Designing a minibinder for a bacterial vitamin B12 transport substrate-binding protein

This site on the bacterial vitamin B12 transport system substrate-binding protein mixes aromatic rings with charged side chains and exposed loop backbone. The chemical problem is to cover the greasy surfaces while giving polar groups partners to replace the water they lose.

Target: MKYALLLLVLLCAVANASTDTNTEAERTPMRIIALAPHITEMLFAIGAGDKVVAVSDYSDYPAQAQSLPSVASYASINLEAVLALKPDVVIAWRSGNPAAELARLEALGIRIAYSDPLTLDDIASELIQLGELSGQQAQAQAVAQAFSQQLAELRAQYQHKKPLPVFFAMGTAPLSTVANNAWPQQMLTLCGAQNVFNRVKGDYPQVGIEQLLLAAPELIIQPVKQVDMADWRYWQRFSALPAVKKQQFLAIEADLIYRTTPRTISGIRQLCQGIDAYR

Starting binder: MRAEDLENLDEEEFRELARELREDGFDAFAALAEAFGVDDSADLDDDDRRKYRSFPFMFMEINFNGDDEDSEEEMLEFLRQFISFLRRVRRRR

A model of the two together, with the target as the first chain:
Amino acid sequence: MKYALLLLVLLCAVANASTDTNTEAERTPMRIIALAPHITEMLFAIGAGDKVVAVSDYSDYPAQAQSLPSVASYASINLEAVLALKPDVVIAWRSGNPAAELARLEALGIRIAYSDPLTLDDIASELIQLGELSGQQAQAQAVAQAFSQQLAELRAQYQHKKPLPVFFAMGTAPLSTVANNAWPQQMLTLCGAQNVFNRVKGDYPQVGIEQLLLAAPELIIQPVKQVDMADWRYWQRFSALPAVKKQQFLAIEADLIYRTTPRTISGIRQLCQGIDAYR
Amino acid sequence: MRAEDLENLDEEEFRELARELREDGFDAFAALAEAFGVDDSADLDDDDRRKYRSFPFMFMEINFNGDDEDSEEEMLEFLRQFISFLRRVRRRR
């Protein structure tokens, strides 16, 4: 009888200790390493930024990310630095980060998760996945839902408007553009623009000036570091182009075009509004 | 520029090509892809298609946000990865 009561008290003490352990585990912040700029931006957007202990080169947005150490470039991952940080998860850019070094981290017991948005809609699904990984499910769901709603509203507003013939200038000597499966082409399609070279073979084709003259674009779009630094002087020699004759040019901030993040909504809105202004 | 000329680059030739990429911007990226016949991502398997899509993003990041001596070495490392990828895809064909 005495030992049965003592056993019951010990079981209650163990149950209480288990409850405390579960509560502390739920409150313990994760340690996340983000190996590409878009992963860093997405983690901060869902409220997981306080869990990020290291980033990659170029992880400059939001401004808070600039104080974090970099452990990777596009060419290499500092495996020693990653291990020393004792991350709970390393979130890698599947297509961009070196696969052999990621495999070495995995072999050393590091958990690897992947991010690789391929379509505009993939940004929302990846935000949800990062929310699950980081314990930010509620905020990630809200951010992803807002992104998907804004994307759908932009698509509904612009996709079926009168097509405007456009040339997206990735480069100028030789002329290079986007087509087919290129990331910027998805934005042009959403905006209801008619890419004059979308049917050319390749995602980033080179085109000749004679082909461009025959295609007769009404608008020239160019990614730039800063919109107020846009320089259209190269184009002025080609006055036979309708876009040049009419002085119809659109500069788009490069970070809003090439980073696969929630900021893509701002880039698409500016692109669609800019295209629509010349309809 | 022909793919044959790019198959056996030595270190100084790589550095010269990296300088050309910095000077010519995205135009040199497109020329390299075309020279190796990697201008239609539809012919690539899923892993190669994913890797191919990463290179324009890497290039644009270095080109727009890299602006010092470190960006020369980053462009060289980008070029090594890109040429290595192009050589591998070409050999499968």
């Amino acid at each position: 009888m005495k030992y049965a009561l003592l056993l019951l008290v010990l079981l209650c003490a163990v149950a209480n200790a288990s409850t405390d352990t579960n509560t502390e585990a739920e409150r313990t912040p994760m340690r996340i390493i983000a190996l590409a700029p878009h992963i860093t931006e997405m983690l901060f957007a869902i409220g997981a930024g306080d869990k990020v202990v290291a980033v990659s080169d170029y992880s400059d947005y939001p401004a808070q990310a600039q104080s974090l150490p970099s452990v990777a470039s596009y060419a290499s991952i500092n495996l020693e630095a990653v291990l020393a940080l004792k991350p709970d998860v390393v979130i890698a850019w599947r297509s961009g980060n070196p696969a052999a070094e990621l495999a070495r981290l995995e072999a050393l017991g590091i958990r690897i998760a992947y991010s690789d948005p391929l379509t505009l809609d993939d940004i929302a699904s990846e935000l949800i996945q990062l929310g699950e990984l980081s314990g930010q499910q509620a905020q990630a769901q809200a951010v992803a839902q807002a992104f998907s709603q804004q994307l759908a509203e932009l698509r509904a507003q612009y996709q079926h408007k009168k097509p405007l013939p456009v040339f997206f200038a990735m480069g100028t000597a030789p002329l290079s553009t986007v087509a087919n499966n290129a990331w910027p082409q998805q934005m042009l399609t959403l905006c209801g623009a008619q890419n004059v070279f979308n049917r050319v073979k390749g995602d980033y084709p080179q085109v000749g000036i004679e082909q461009l003259l025959l295609a007769a674009p009404e608008l020239i779009i160019q990614p730039v570091k800063q919109v107020d630094m846009a320089d259209w002087r190269y184009w002025q020699r080609f006055s036979a182009l309708p876009a040049v004759k009419k002085q119809q040019f659109l500069a788009i901030e490069a970070d809003l075009i090439y980073r696969t993040t929630p900021r893509t909504i701002s880039g698409i809105r500016q692109l669609c509004q800019g295209i629509d202004a010349y309809r | 520029m022909r793919a044959e000329d790019l198959e056996n680059l030595d270190e100084e030739e790589f550095r010269e090509l990296a300088r050309e990429l910095r000077e010519d911007g995205f135009d040199a990226f497109a020329a390299l892809a075309e020279a190796f016949g990697v201008d239609d991502s539809a012919d690539l398997d899923d892993d190669d298609r994913r890797k191919y899509r990463s290179f324009p993003f890497m290039f644009m990041e270095i080109n727009f946000n890299g602006d010092d001596e470190d960006s020369e070495e980053e462009m060289l490392e980008f070029l090594r990865q890109f040429i290595s990828f192009l050589r591998r895809v070409r050999r499968r064909r």

Every structure and outcome here is computed, with no binding measurements behind it. Each variant edits the working design, meaning the best binder so far, and is compared with it.

1. Phe64→Arg replaces a helix 4 ring that rests against target Pro223, Val224, Lys225 and Ala254. With this edit, the binder may well bind less avidly, the prediction says. Arginine forms salt bridges with target Asp60 and Asp255, but leaves the ring's patch and approaches target Arg259. The new ion pairs probably cannot repay the lost packing and added repulsion.

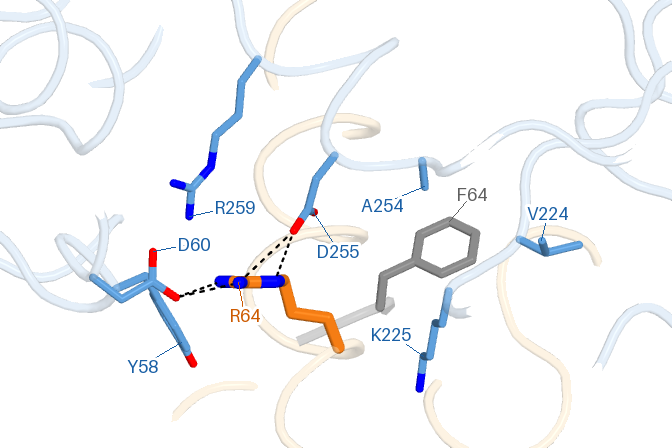
Phe64→Arg near target Asp60, Val224 and Asp255, with the old side chain gray, the new one orange and target residues blue. Throughout, dashed lines are the polar contacts of just the one model drawn; the text counts only contacts that most of the models share.

2. Ala30→Leu enlarges a helix 3 residue touching target Gln206. It seems that this variant binds less strongly than the working design in the model. Leucine contacts target Ser176 and Tyr204 instead, suggesting that its bulk does not fit where the methyl group sits.

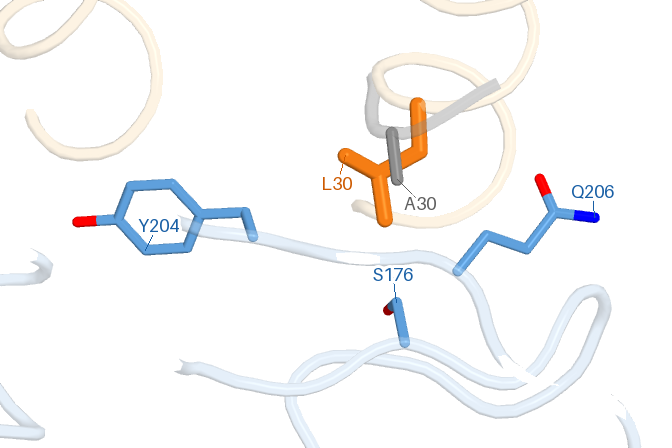
Ala30→Leu beside target Ser176, Tyr204 and Gln206.

3. Phe26→Tyr adds a hydroxyl to a helix 3 ring lying against target Met170. Think of it as a neutral edit for predicted binding. Tyrosine keeps Met170 and adds target Gly171 and Ser176, while binder Asp40 and Ser41 lose contacts, so gains and losses may cancel. Phenylalanine stays.

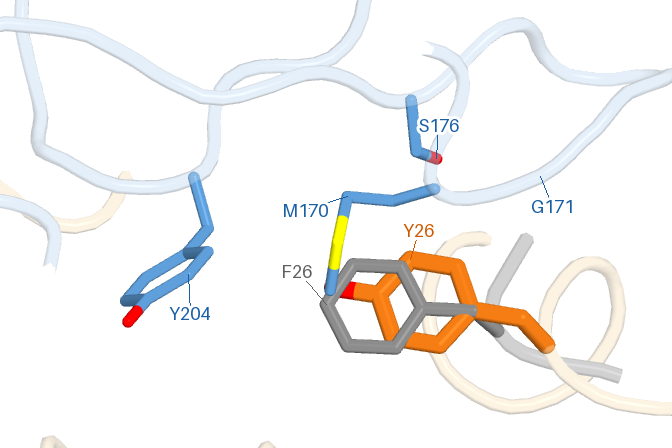
Phe26→Tyr with target Met170, Gly171 and Ser176.

4. Ala31→Ile/Asp39→Trp changes a helix 3 residue grazing target Gln206 and a loop residue grazing target Lys201 and Gly202. Effect on affinity: none expected. Isoleucine reaches target Pro174, while tryptophan hardly engages. Both positions may be too peripheral to matter much, and neither edit is kept.

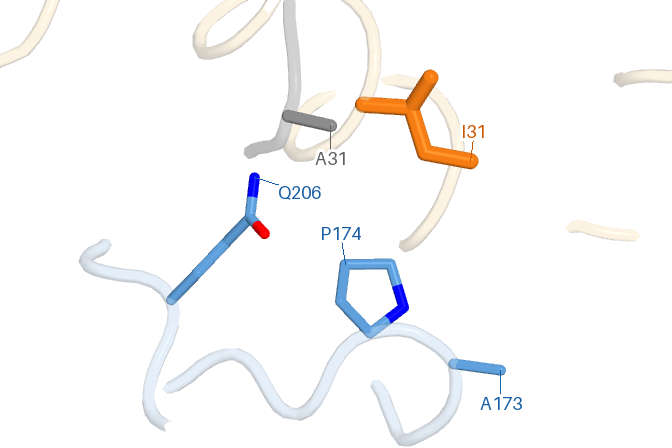
Ala31→Ile near target Ala173, Pro174 and Gln206.

5. Glu61→Gln neutralizes a helix 4 acid that lies against target Tyr58 and Tyr74 and pairs with Arg259, close to Asp255. With this edit, the modelled binder may well bind far less avidly. Glutamine hydrogen-bonds to target Tyr74 but loses the salt bridge and the Tyr58 contact. Attraction to Arg259 apparently matters more than repulsion from Asp255.

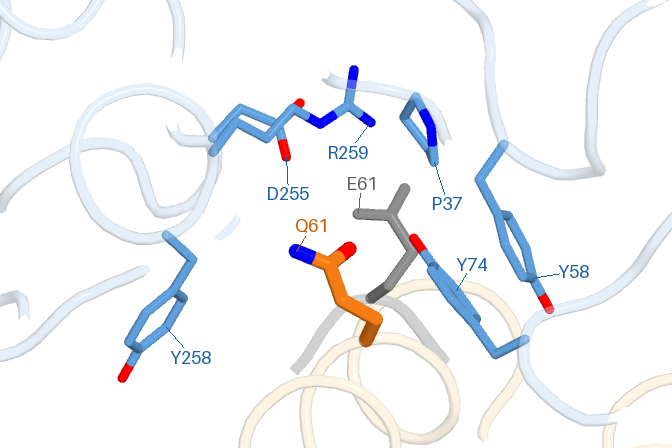
Glu61→Gln among target Tyr58, Tyr74 and Arg259.

6. Lys51→Ile/Gln81→Arg changes two residues that hydrogen-bond to target backbone: the helix 4 lysine at Ser95 and Gly96, the helix 5 glutamine at Tyr74. It seems from the prediction that this variant binds more strongly, and it becomes the working design. Arginine bonds to the backbone of both Tyr74 and Gly96 and leans on target Pro98, while isoleucine only brushes Ser95. Bridging two target loops plausibly helps, although neither edit is tested alone.

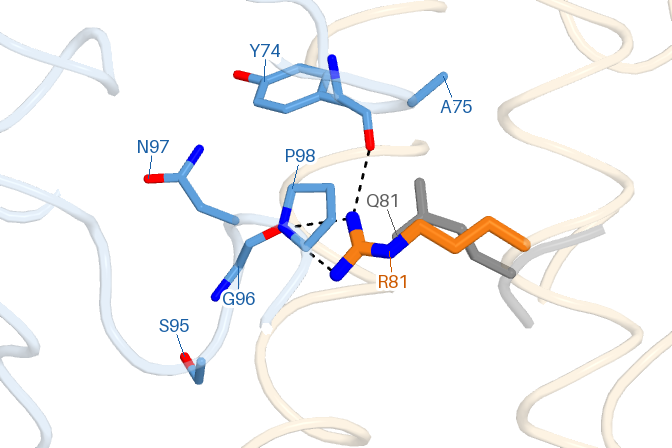
Gln81→Arg with target Tyr74, Gly96 and Pro98.

7. Glu61→Val removes the acid that pairs with target Arg259 and now also hydrogen-bonds to target Tyr74. Think of it as a large downgrade to predicted binding. Valine still touches target Tyr58 and Tyr74 but makes neither polar interaction, so packing alone appears insufficient here.

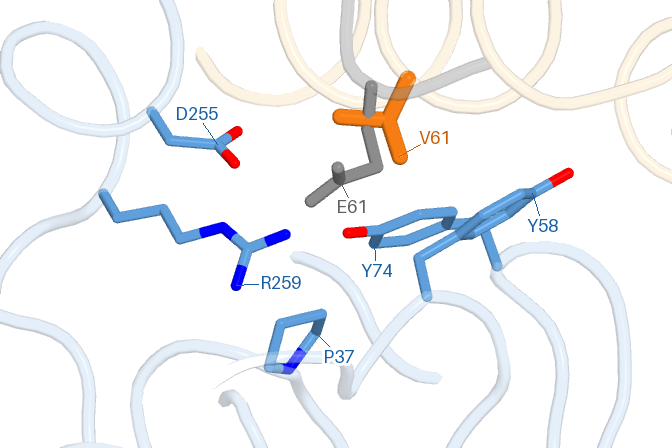
Glu61→Val among target Tyr58, Tyr74 and Arg259.

8. Phe26→Tyr returns, with the original ring now contacting target Met170, Ser176 and Tyr204. Expected effect on affinity: strongly detrimental. Tyrosine trades Tyr204 for target Gly171, and binder Pro56 loses Tyr204 too. That lost packing may explain the contrast with variant 3: an edit's effect can depend on the surrounding design.

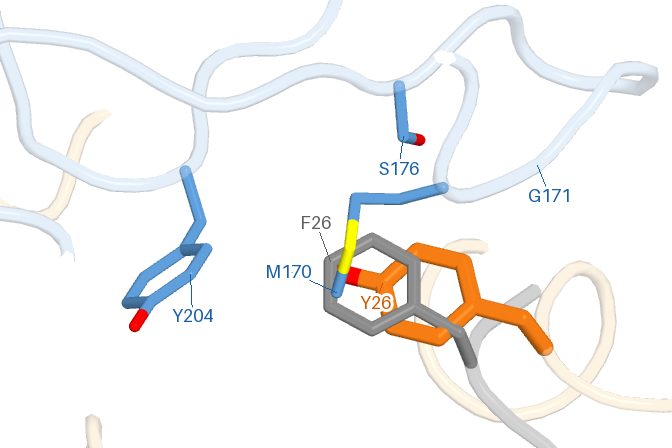
Phe26→Tyr beside target Met170, Ser176 and Tyr204.

9. Asp27→Ser/Arg53→His alters a helix 3 acid bonded to the backbone of target Thr172 and Ala173, plus a helix 4 arginine skimming target Leu118, Asn181 and Asp203. With both edits, the binder may well bind less avidly, as modelled. Histidine settles against those three residues, and serine bonds to target Pro174 and Ser176 instead. Losing aspartate's backbone bonds could be the cost, but the two effects cannot be separated.

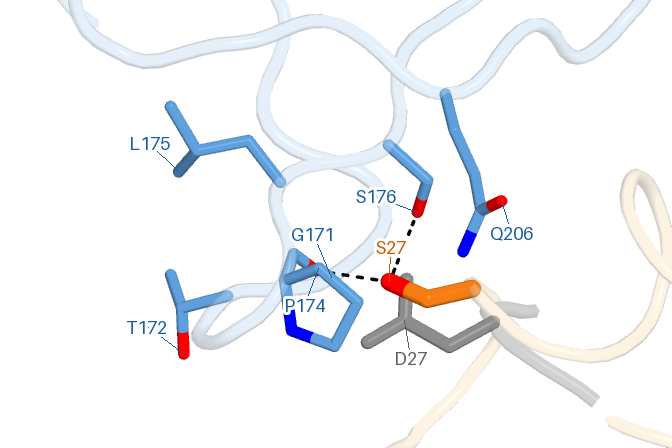
Asp27→Ser near target Thr172, Pro174 and Ser176, with the old binder laid onto the new pose.

10. Glu61→Asp shortens the acid contacting target Tyr58, Tyr74 and Arg259. It seems that this variant binds more strongly in the model, so the edit joins the working design. Aspartate preserves the packing, hydrogen bond and salt bridge. These contacts do not explain the gain, though a shorter side chain may lose less freedom on binding.

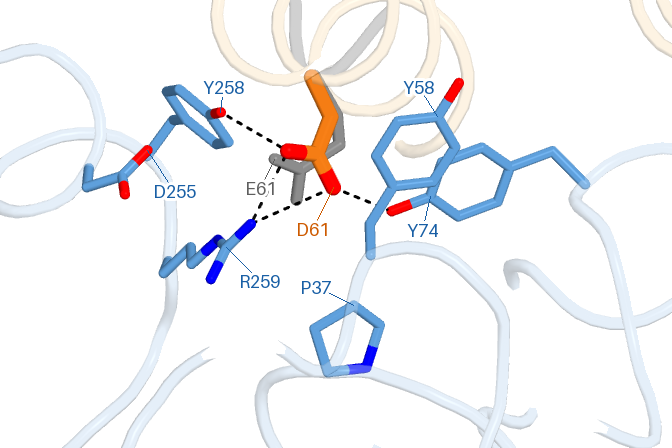
Glu61→Asp among target Tyr58, Tyr74 and Arg259.

11. Asp27→Ser/Ser41→Asp changes the acid bonded to target Thr172 and Ala173 and a loop serine bonded to the backbone of target Asp203. Think of the pair as a downgrade to computed binding. The new serine scarcely reaches the target, and the new aspartate swaps a hydrogen bond for a like charge near Asp203. Either could be responsible.

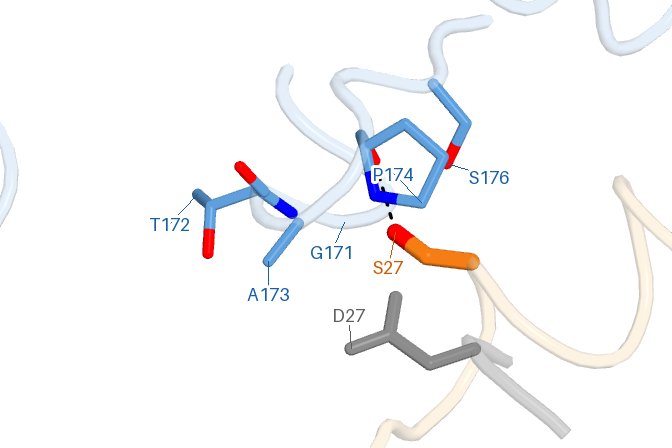
Asp27→Ser beside target Gly171, Thr172 and Ala173.

12. Ala31→Lys/Met58→Gln replaces an alanine just reaching target Pro174 and a helix 4 methionine nestled against target Tyr74, Trp93 and Gly96. Predicted effect on affinity: strongly detrimental. Lysine remains peripheral, while glutamine keeps both rings but loses Gly96. A polar amide in this aromatic niche is the likelier culprit, though it is not isolated.

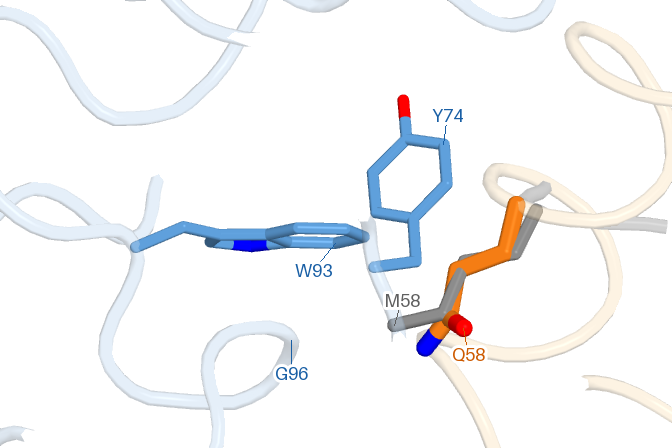
Met58→Gln with target Tyr74, Trp93 and Gly96.

13. Asn65→His/Leu79→Ala changes a helix 4 residue hydrogen-bonded to target Asp255 and a helix 5 leucine without lasting target contact. With these edits, the binder may well bind far less avidly, by prediction. Histidine keeps the bond and adds packing with target Tyr58, while alanine stays off the target, so local contacts explain little. Histidine's bulk may strain the fit, or the leucine may support the binder's fold.

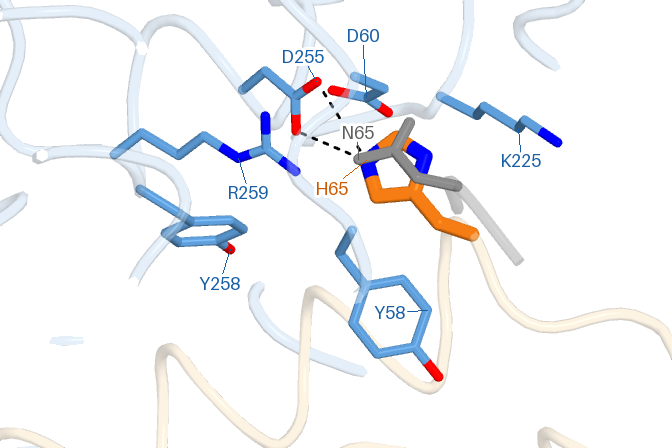
Asn65→His near target Tyr58 and Asp255.

14. Met58→Gln/Phe64→Arg replaces two hydrophobic residues, one against target Tyr74, Trp93 and Gly96, the other against target Val224, Lys225 and Ala254. It seems that the modelled variant binds far less strongly than the working design. Glutamine again loses Gly96, and arginine again leaves the patch for target Asp60 and Asp255. Both probably contribute, consistent with variants 1 and 12.

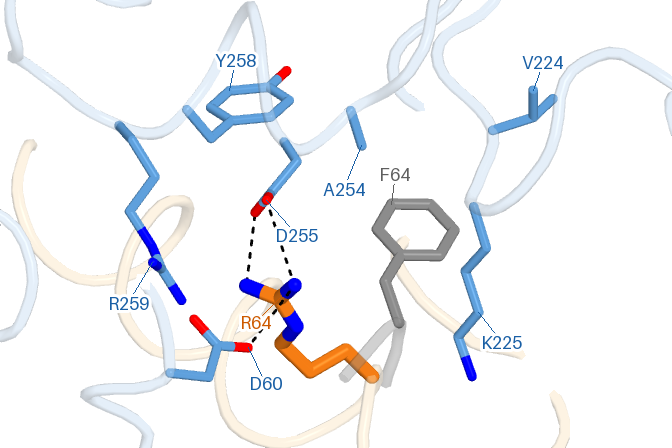
Phe64→Arg with target Asp60, Val224, Ala254 and Asp255.

15. Phe26→His swaps the ring touching target Met170, Ser176 and Tyr204 for a smaller, more polar one. Think of it as a downgrade to expected binding. Histidine hydrogen-bonds to the backbone of target Ala173 and gives up the original packing, apparently a poor trade.

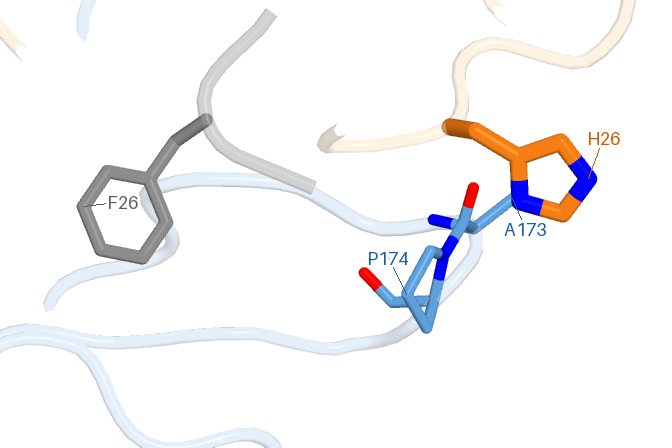
Phe26→His near target Ala173 and Pro174, with the old binder laid onto the new pose.

16. Ala30→Leu returns, with alanine now against target Pro174 and its backbone bonded to target Gln206. Computed effect on affinity: strongly detrimental. Leucine loses both interactions, and binder Glu34 also leaves Gln206. As in variant 2, extra bulk probably disturbs a close fit.

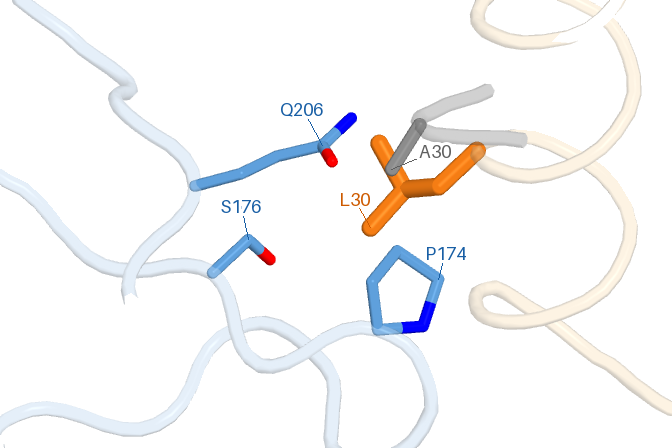
Ala30→Leu beside target Pro174, Ser176 and Gln206.

17. Glu74→Asp shortens a helix 5 acid touching target Ser73, near target Asp57. With this edit, the binder may well bind just as before, the model suggests. Aspartate exchanges Ser73 for packing and a hydrogen bond with target Tyr58 but remains near Asp57. The trade looks even, and glutamate stays.

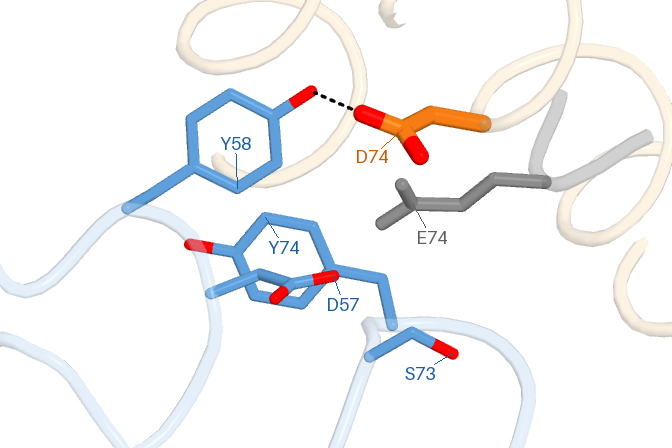
Binder Glu74→Asp near target Asp57, Tyr58 and Ser73.

The best design overall is variant 10, carrying Lys51→Ile/Glu61→Asp/Gln81→Arg. It is predicted to bind far better than the starting binder, and its interface is modelled with confidence.

Final binder: MRAEDLENLDEEEFRELARELREDGFDAFAALAEAFGVDDSADLDDDDRRIYRSFPFMFMDINFNGDDEDSEEEMLEFLRRFISFLRRVRRRR

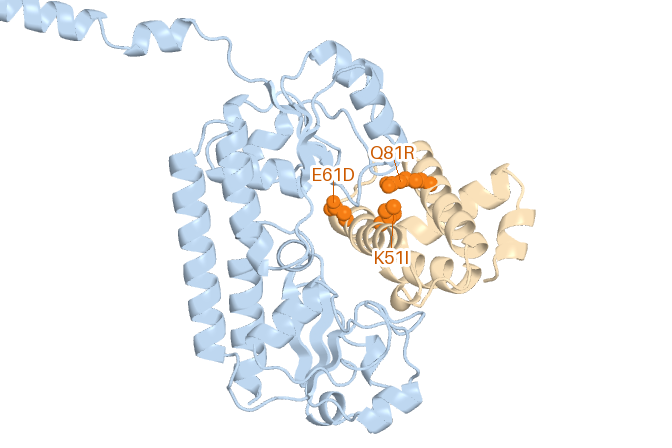
The final complex, with the target pale blue, the binder pale orange and side chains that differ from the start as orange spheres.

So what does this target want? The predictions favor an acid at binder position 61, preferably aspartate, facing target Arg259 and Tyr74. Around it they favor hydrophobic binder residues: Met58 against target Tyr74 and Trp93, and Phe64 against target Val224 and Ala254. On binder helix 3, they prefer phenylalanine at 26, a small residue at 30 and probably aspartate at 27 to hold target backbone. Binder Arg81, which bridges two target loops, is favored together with Ile51. They argue against removing the charge at 61, adding bulk at 30, or putting more polar side chains at 26, 64 and probably 58, even when those offer new hydrogen bonds or salt bridges.